The starting design was a nanobody directed against phospholipase A2 from Strongyloididae, possibly a single domain of that protein.

Target sequence: MSKVWTFLFFLLFFKNNVYSKPQLDGQVWQCGDNFINRYLALKGALLSCTKNQSLKINNCCQIHDNCYDEKTLSKYECDTSLDKCFGDAISIEIGLKKFTCKVLISTFQIFVEMFGNRAYNKTI

Starting nanobody: QVQLVESGGGLVQAEGSLRLSCLVSGDISYVVSMGWYRQAPGKQREFVARIEDDGSTSYADSVRGRFTISKDNSKKTLYLQMGSLQPEDTAVYYCRLKTDDYYWGQGTQVTVSS

Here is the predicted structure of the unmutated complex.
Amino acid sequence: MSKVWTFLFFLLFFKNNVYSKPQLDGQVWQCGDNFINRYLALKGALLSCTKNQSLKINNCCQIHDNCYDEKTLSKYECDTSLDKCFGDAISIEIGLKKFTCKVLISTFQIFVEMFGNRAYNKTI
Amino acid sequence: QVQLVESGGGLVQAEGSLRLSCLVSGDISYVVSMGWYRQAPGKQREFVARIEDDGSTSYADSVRGRFTISKDNSKKTLYLQMGSLQPEDTAVYYCRLKTDDYYWGQGTQVTVSS
Repeated sequence: MSKVWTFLFFLLFFKNNVYSKPQLDGQVWQCGDNFINRYLALKGALLSCTKNQSLKINNCCQIHDNCYDEKTLSKYECDTSLDKCFGDAISIEIGLKKFTCKVLISTFQIFVEMFGNRAYNKTI
Repeated sequence: QVQLVESGGGLVQAEGSLRLSCLVSGDISYVVSMGWYRQAPGKQREFVARIEDDGSTSYADSVRGRFTISKDNSKKTLYLQMGSLQPEDTAVYYCRLKTDDYYWGQGTQVTVSS
């Protein structure tokens, strides 16, 4: 039952946003593995992080995606670098925004753990 | 439908130059990056060069300083300028478009004679 509601929600959300690319400050948003997840990740970042944190997080995701695409480093090395990059990105703020942004980043790290093997092994 | 068509491959002598082109046609909602990959016989396809939506570029170590990736958005064309070519650069070169998915061209043969 909850999986059906989750699926229907994603389909509606995807449909409404398929014609626009997620962007922040003129940069393509790269956190996430598809349109829906990228859109959700961007909206989460806008709610939980400052704009400057979000720009740094996006750069972390770009580096990580390229690390997976190039395959010169292991998945473990790519993911470890991402975790460090995220830590640096959230730490440019203090107080509430550091905390709320850290919660968002924890969600991203869970998605990398759950779906990372498939993404890393995707044929180039 | 999105299509990628590579051209400009051929036979060239070592230390020579070649320019590959990739024409993108079809309806694209957005682009994350474009790039070039290559596959030598019996080997896995490997990364060569990438250009991001913001124009920043990345290269494999084996081609850095010799190859230059660029794009012309008005012509919907991606380029790879290859200089100082060596026999080990012999491969089929593939254009790739990254959106939410990956789109590949059919490839163009580059052969570098010694």

Numbering runs sequentially along each chain, without an antibody scheme. All structures and binding effects here are computed estimates that await experimental testing.

The nanobody sat across helices and loops of the target. Its Arg50, Glu52 and Arg96, with framework Phe47, met the target's helical residues Gln62, Asn66, Asp69 and Glu70, while framework Tyr37 rested on target Ile124. Nanobody Tyr30 and Asp100 both reached target Arg38. Each variant was compared with the template, the best design up to that point.

## Variant 1: E52W, S58Y, D101N

In CDR2, Glu52 lay against target Gln62 and hydrogen-bonded to Asn66, while Ser58 grazed Glu70. Asp101 in CDR3 had no steady partner. The swaps were predicted to diminish binding sharply. No reliable pose emerged, perhaps because two large rings crowded the helical surface.

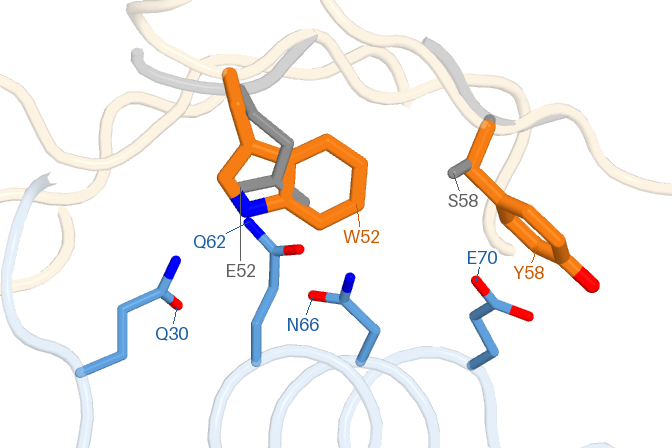
E52W and S58Y overlaid on the template's pose near target Gln62, Asn66 and Glu70, with old side chains gray, new ones orange and target residues blue. Here and below, any dashes link polar atoms that lie close in one sampled model; the text counts only contacts that most of the models share.

## Variant 2: D53N

Asp53 in CDR2 rested against target Val28. Its neutral counterpart was predicted to boost binding, and this variant became the template. Asn53 made no lasting contact, but the nanobody's Asp100 gained a backbone hydrogen bond to target Arg38. Removing a charge near a hydrophobic residue may have let the loops settle better.

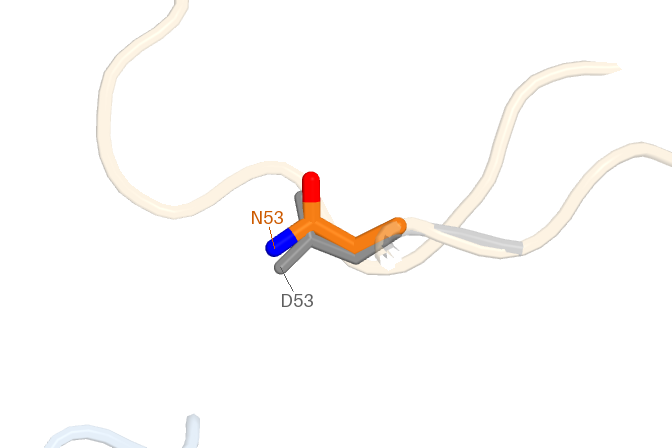
D53N, with the old nanobody overlaid on the new pose and no target residue near enough to draw.

## Variant 3: S29D, Y30L

In CDR1, Ser29 had no stable contact, and Tyr30 leaned on target Lys21 and Gln23. A predicted boost in binding carried both swaps into the template. Asp29 formed a salt bridge with Lys21, and Leu30 nestled against Gln23 and Val28. The nanobody's Tyr37 and Arg50 also gained contacts with target Asp69. Charge pairing and hydrophobic fit could each have helped.

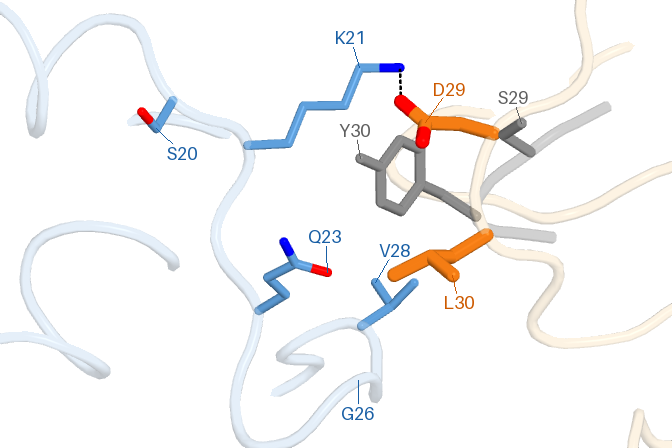
S29D and Y30L beside target Lys21, Gln23 and Val28.

## Variant 4: V32T, R50Y

Val32 in CDR1 touched target Val28 and Gln30. Arg50 in CDR2 hydrogen-bonded to Asn66 and formed salt bridges with Asp69 and Glu70. Together, the swaps greatly diminished predicted binding. The model found no convincing pose. Tyrosine cannot balance two acidic residues, a likely cause, although the more polar Thr32 may have contributed.

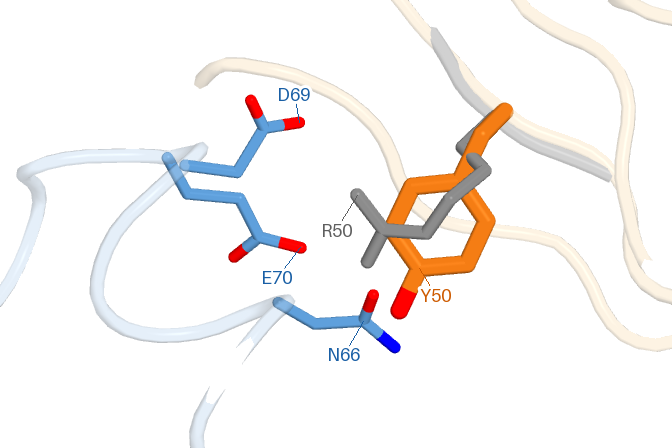
R50Y overlaid on the template's pose beside target Asn66, Asp69 and Glu70.

## Variant 5: L30R, S58R, D100M

Leu30 contacted target Gln23 and Val28, Ser58 skimmed Glu70, and Asp100 lay against Lys21 with its backbone bonded to Arg38. This combination was predicted to diminish binding. Arg30 added a hydrogen bond to Gln23, Arg58 paired with Glu70, and Met100 reached Pro22, but the nanobody's Arg50 lost its hydrogen bond to Asn66. A second arginine at Glu70 may have disturbed the first.

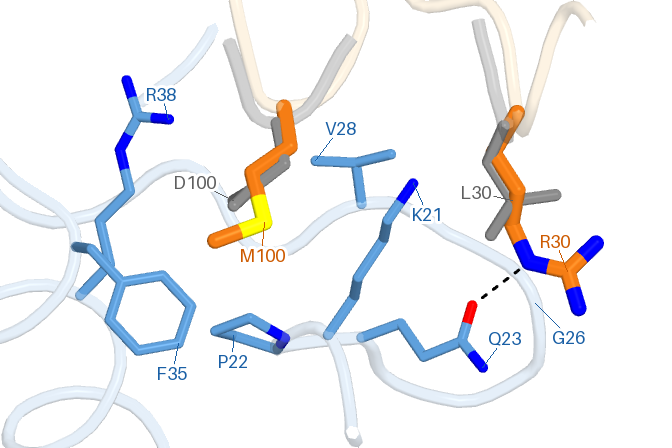
D100M and L30R near target Lys21, Pro22, Gln23, Val28 and Arg38.

## Variant 6: R96N, T99Y, D100Y

All three swaps fell in CDR3, where Arg96 formed a salt bridge with target Asp69, Thr99 brushed Val28, and Asp100 met Lys21 and Arg38. Predicted binding was severely diminished. No dependable pose remained. Asparagine could not supply the charge facing Asp69, and adjacent tyrosines may also have strained the loop.

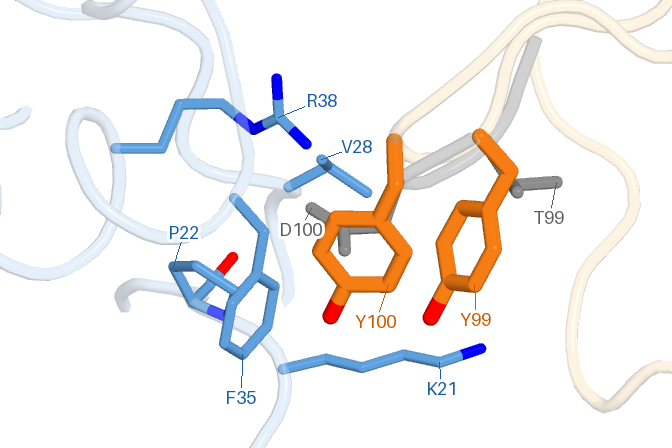
D100Y and T99Y overlaid on the template's pose near target Lys21, Val28 and Arg38.

## Variant 7: L30I, T99N

Leu30 sat against target Gln23 and Val28, and Thr99 made only glancing contact with Val28. The pair was predicted to diminish binding. Ile30 kept leucine's partners and Asn99 grazed Lys21, yet the nanobody's Tyr37 and Arg50 both lost hold of Asp69. Small loop changes may have shifted the whole nanobody.

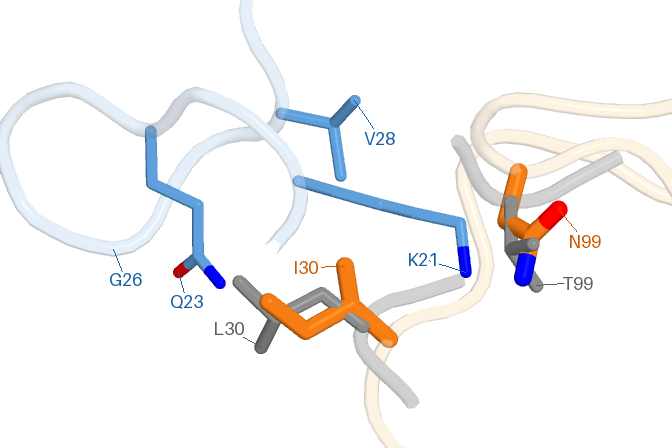
L30I and T99N beside target Lys21, Gln23 and Val28.

## Variant 8: L30N, R50I

These swaps replaced Leu30, which touched target Gln23 and Val28, and Arg50, which engaged Asn66, Asp69 and Glu70. The prediction was for greatly diminished binding. No pose could be trusted. As in variant 4, the charge facing the acidic patch had gone, although a polar residue beside Val28 could have been costly too.

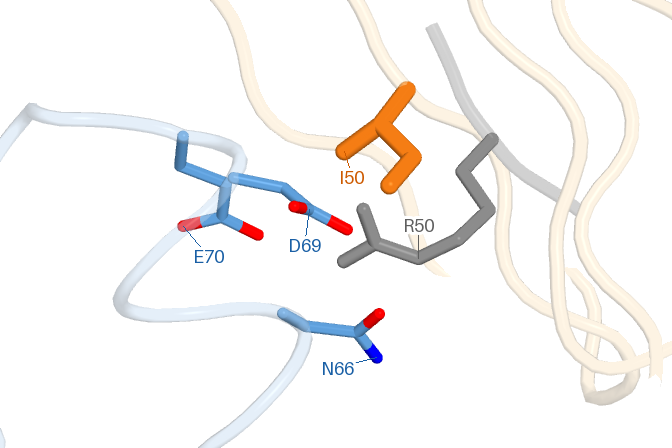
R50I near target Asn66, Asp69 and Glu70.

## Variant 9: T99I

Thr99, at the fringe of target Val28, was changed alone. Predicted binding was essentially unchanged, so the template stayed. Ile99 leaned on Lys21 and made a backbone hydrogen bond to Gln30, while the nanobody's Asp100 and Asp101 gained contacts with Arg38. However, Asp29 lost its salt bridge and Val32 its packing, so gains and losses apparently cancelled.

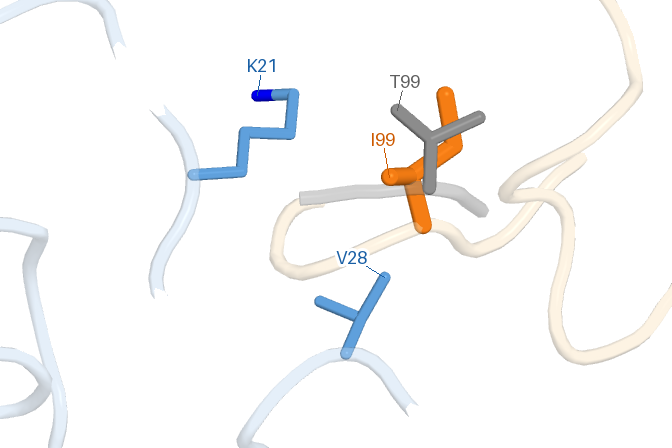
T99I beside target Lys21 and Val28.

## Variant 10: E52M, S56T, D100Y

Glu52 hydrogen-bonded to target Gln62 and Asn66, Ser56 in CDR2 had no regular partner, and Asp100 contacted Lys21 and Arg38. The three swaps were predicted to boost binding and entered the template. Met52 packed against Gln62, and Thr56 stayed free. Tyr100 spread across Lys21, Pro22 and Val28 while keeping the backbone bond to Arg38. Broader nonpolar contact and less negative charge near an acidic surface were plausible benefits, though no swap was isolated.

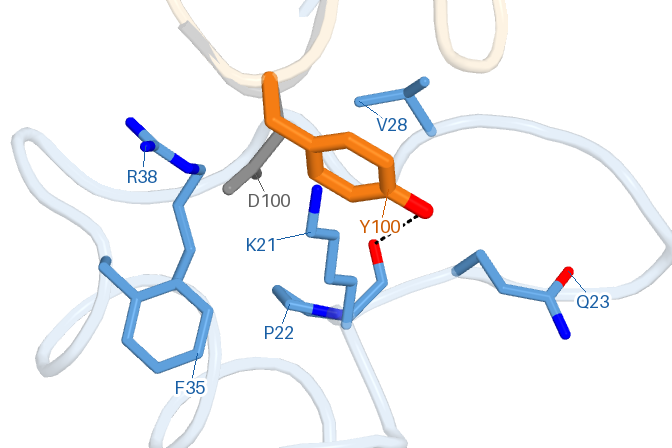
D100Y among target Lys21, Pro22, Val28 and Arg38.

## Variant 11: R96K, Y100R

Arg96 paired with target Asp69, while Tyr100 covered Lys21, Pro22 and Val28. Changing both was predicted to diminish binding heavily. The nanobody had no well-defined placement. Lysine kept the charge but perhaps not arginine's bonding geometry, and Arg100 may have been repelled by target Lys21 and Arg38.

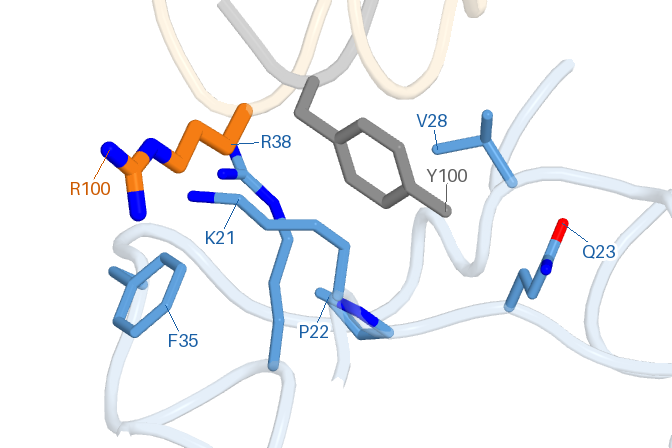
Y100R near target Lys21, Pro22, Val28 and Arg38.

## Variant 12: D29S, V32I

Asp29 held the salt bridge to target Lys21, and Val32 rested on Val28 and Gln30. Here the swaps substantially diminished predicted binding. Ser29 lost the bridge, Ile32 kept valine's partners, and Tyr100 gained a hydrogen bond to the Lys21 backbone. The contacts did not fully explain so large a drop, since variant 9 had lost the same bridge without a net penalty.

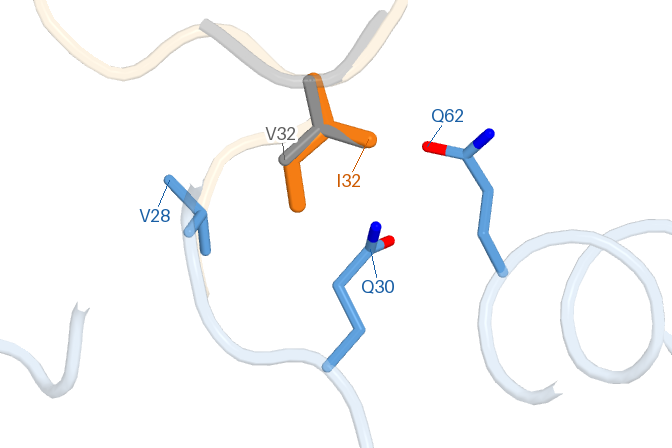
V32I beside target Val28, Gln30 and Gln62.

## Variant 13: S58D, Y100N

Ser58 lay at the edge of target Glu70, and Tyr100 spanned Lys21, Pro22 and Val28. Binding was predicted to be much diminished. No credible pose resulted. Asp58 probably set one negative charge against another, while the small Asn100 offered less packing surface.

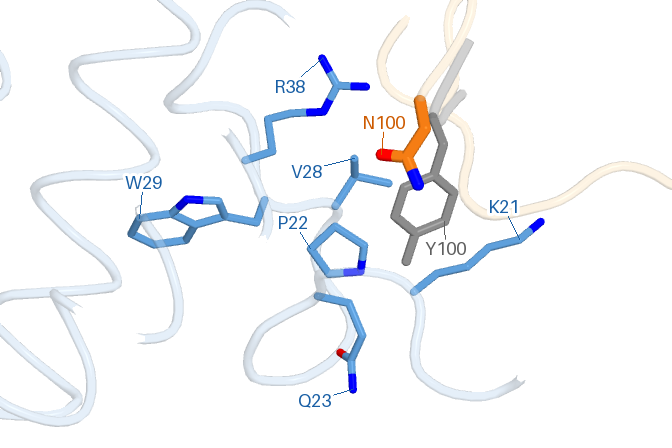
Y100N overlaid on the template's pose near target Lys21, Pro22, Val28 and Arg38.

## Variant 14: R96P, Y100L

The swaps removed Arg96, the partner of target Asp69, and the Tyr100 ring beside Lys21, Pro22 and Val28. They were predicted to diminish binding drastically. The complex could not be modelled with confidence. Proline lacks charge and may have distorted the base of CDR3, leaving leucine's own effect unclear.

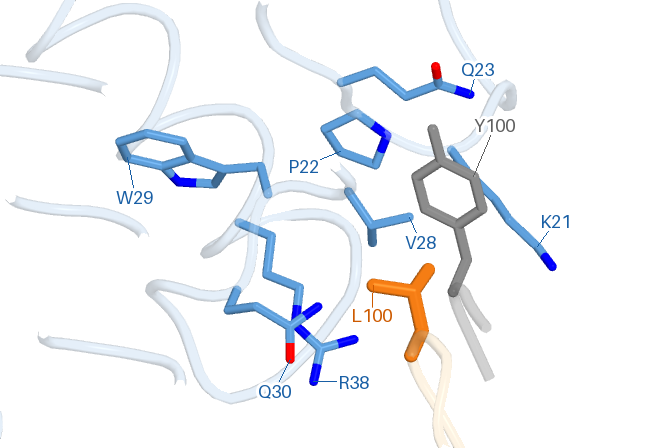
Y100L near target Lys21, Pro22, Val28 and Arg38.

## Variant 15: R96Y, Y100W

Arg96, bridging to target Asp69, and Tyr100, lying over Lys21, Pro22 and Val28, were again replaced together. Predicted binding diminished steeply. Trp100 extended to Phe35, Arg38 and the Trp29 backbone, and the nanobody's Tyr102 reached Asp69 and Ile124. However, Tyr96 found no steady partner, Tyr37 left Asp69, and framework Arg45 left Ile124. The added aromatic contacts apparently could not replace the interactions lost around Asp69.

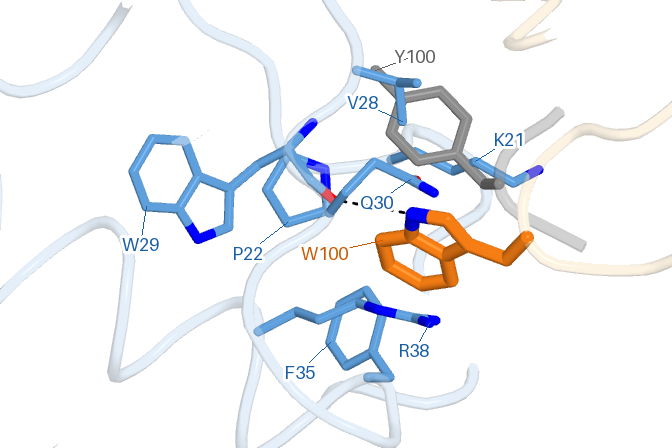
Y100W beside target Lys21, Pro22, Val28, Trp29, Phe35 and Arg38.

## Variant 16: I28V

The nanobody's Ile28 in CDR1 had no persistent target contact. Shortening it left predicted binding about the same, and the template was retained. The new valine was also unengaged, which probably explained the tolerance, although nanobody Trp104 gained contact with target Ile124.

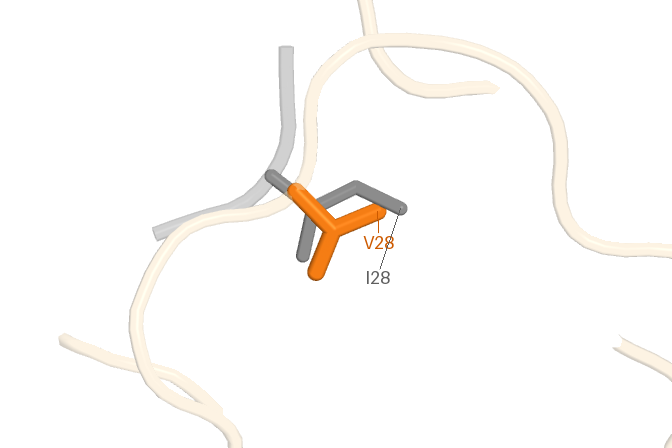
I28V, with no target residue close enough to be shown.

## The resulting design

Variant 10 was the best overall, carrying S29D, Y30L, E52M, D53N, S56T and D100Y. These swaps were predicted to boost binding greatly over the start, with moderate confidence in the modelled interface.

Final nanobody: QVQLVESGGGLVQAEGSLRLSCLVSGDIDLVVSMGWYRQAPGKQREFVARIMNDGTTSYADSVRGRFTISKDNSKKTLYLQMGSLQPEDTAVYYCRLKTYDYYWGQGTQVTVSS

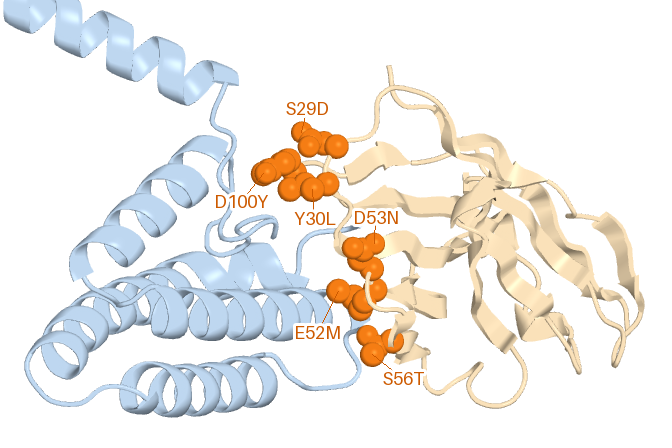
The final complex, with the target pale blue, the nanobody pale orange and side chains differing from the start as orange spheres.

On the target's acidic helical surface, the predictions favored positive charge: nanobody Arg50 at Asp69 and Glu70, Arg96 at Asp69, and Lys98 at Asp65. Framework Tyr37 and Phe47 supported this patch, and Met52 lay on target Gln62. Every variant lacking Arg50 or Arg96 fared far worse, though each carried other swaps too.

On the target's loop from Lys21 to Gln30, the predictions favored an acidic side chain at nanobody position 29, aliphatic Leu30 and Val32 against target Val28, and tyrosine at 100 across Lys21, Pro22 and Val28. A neutral residue was preferred at 53, while 28 and 99 tolerated the aliphatic swaps tried.

The combined swaps argued, less directly, against replacing either arginine, placing charged or bulky residues at 58, or putting a positive or small polar residue at 100. Above all, the predictions favored adding loop contacts only while the network around target Asn66, Asp69 and Glu70 stayed intact.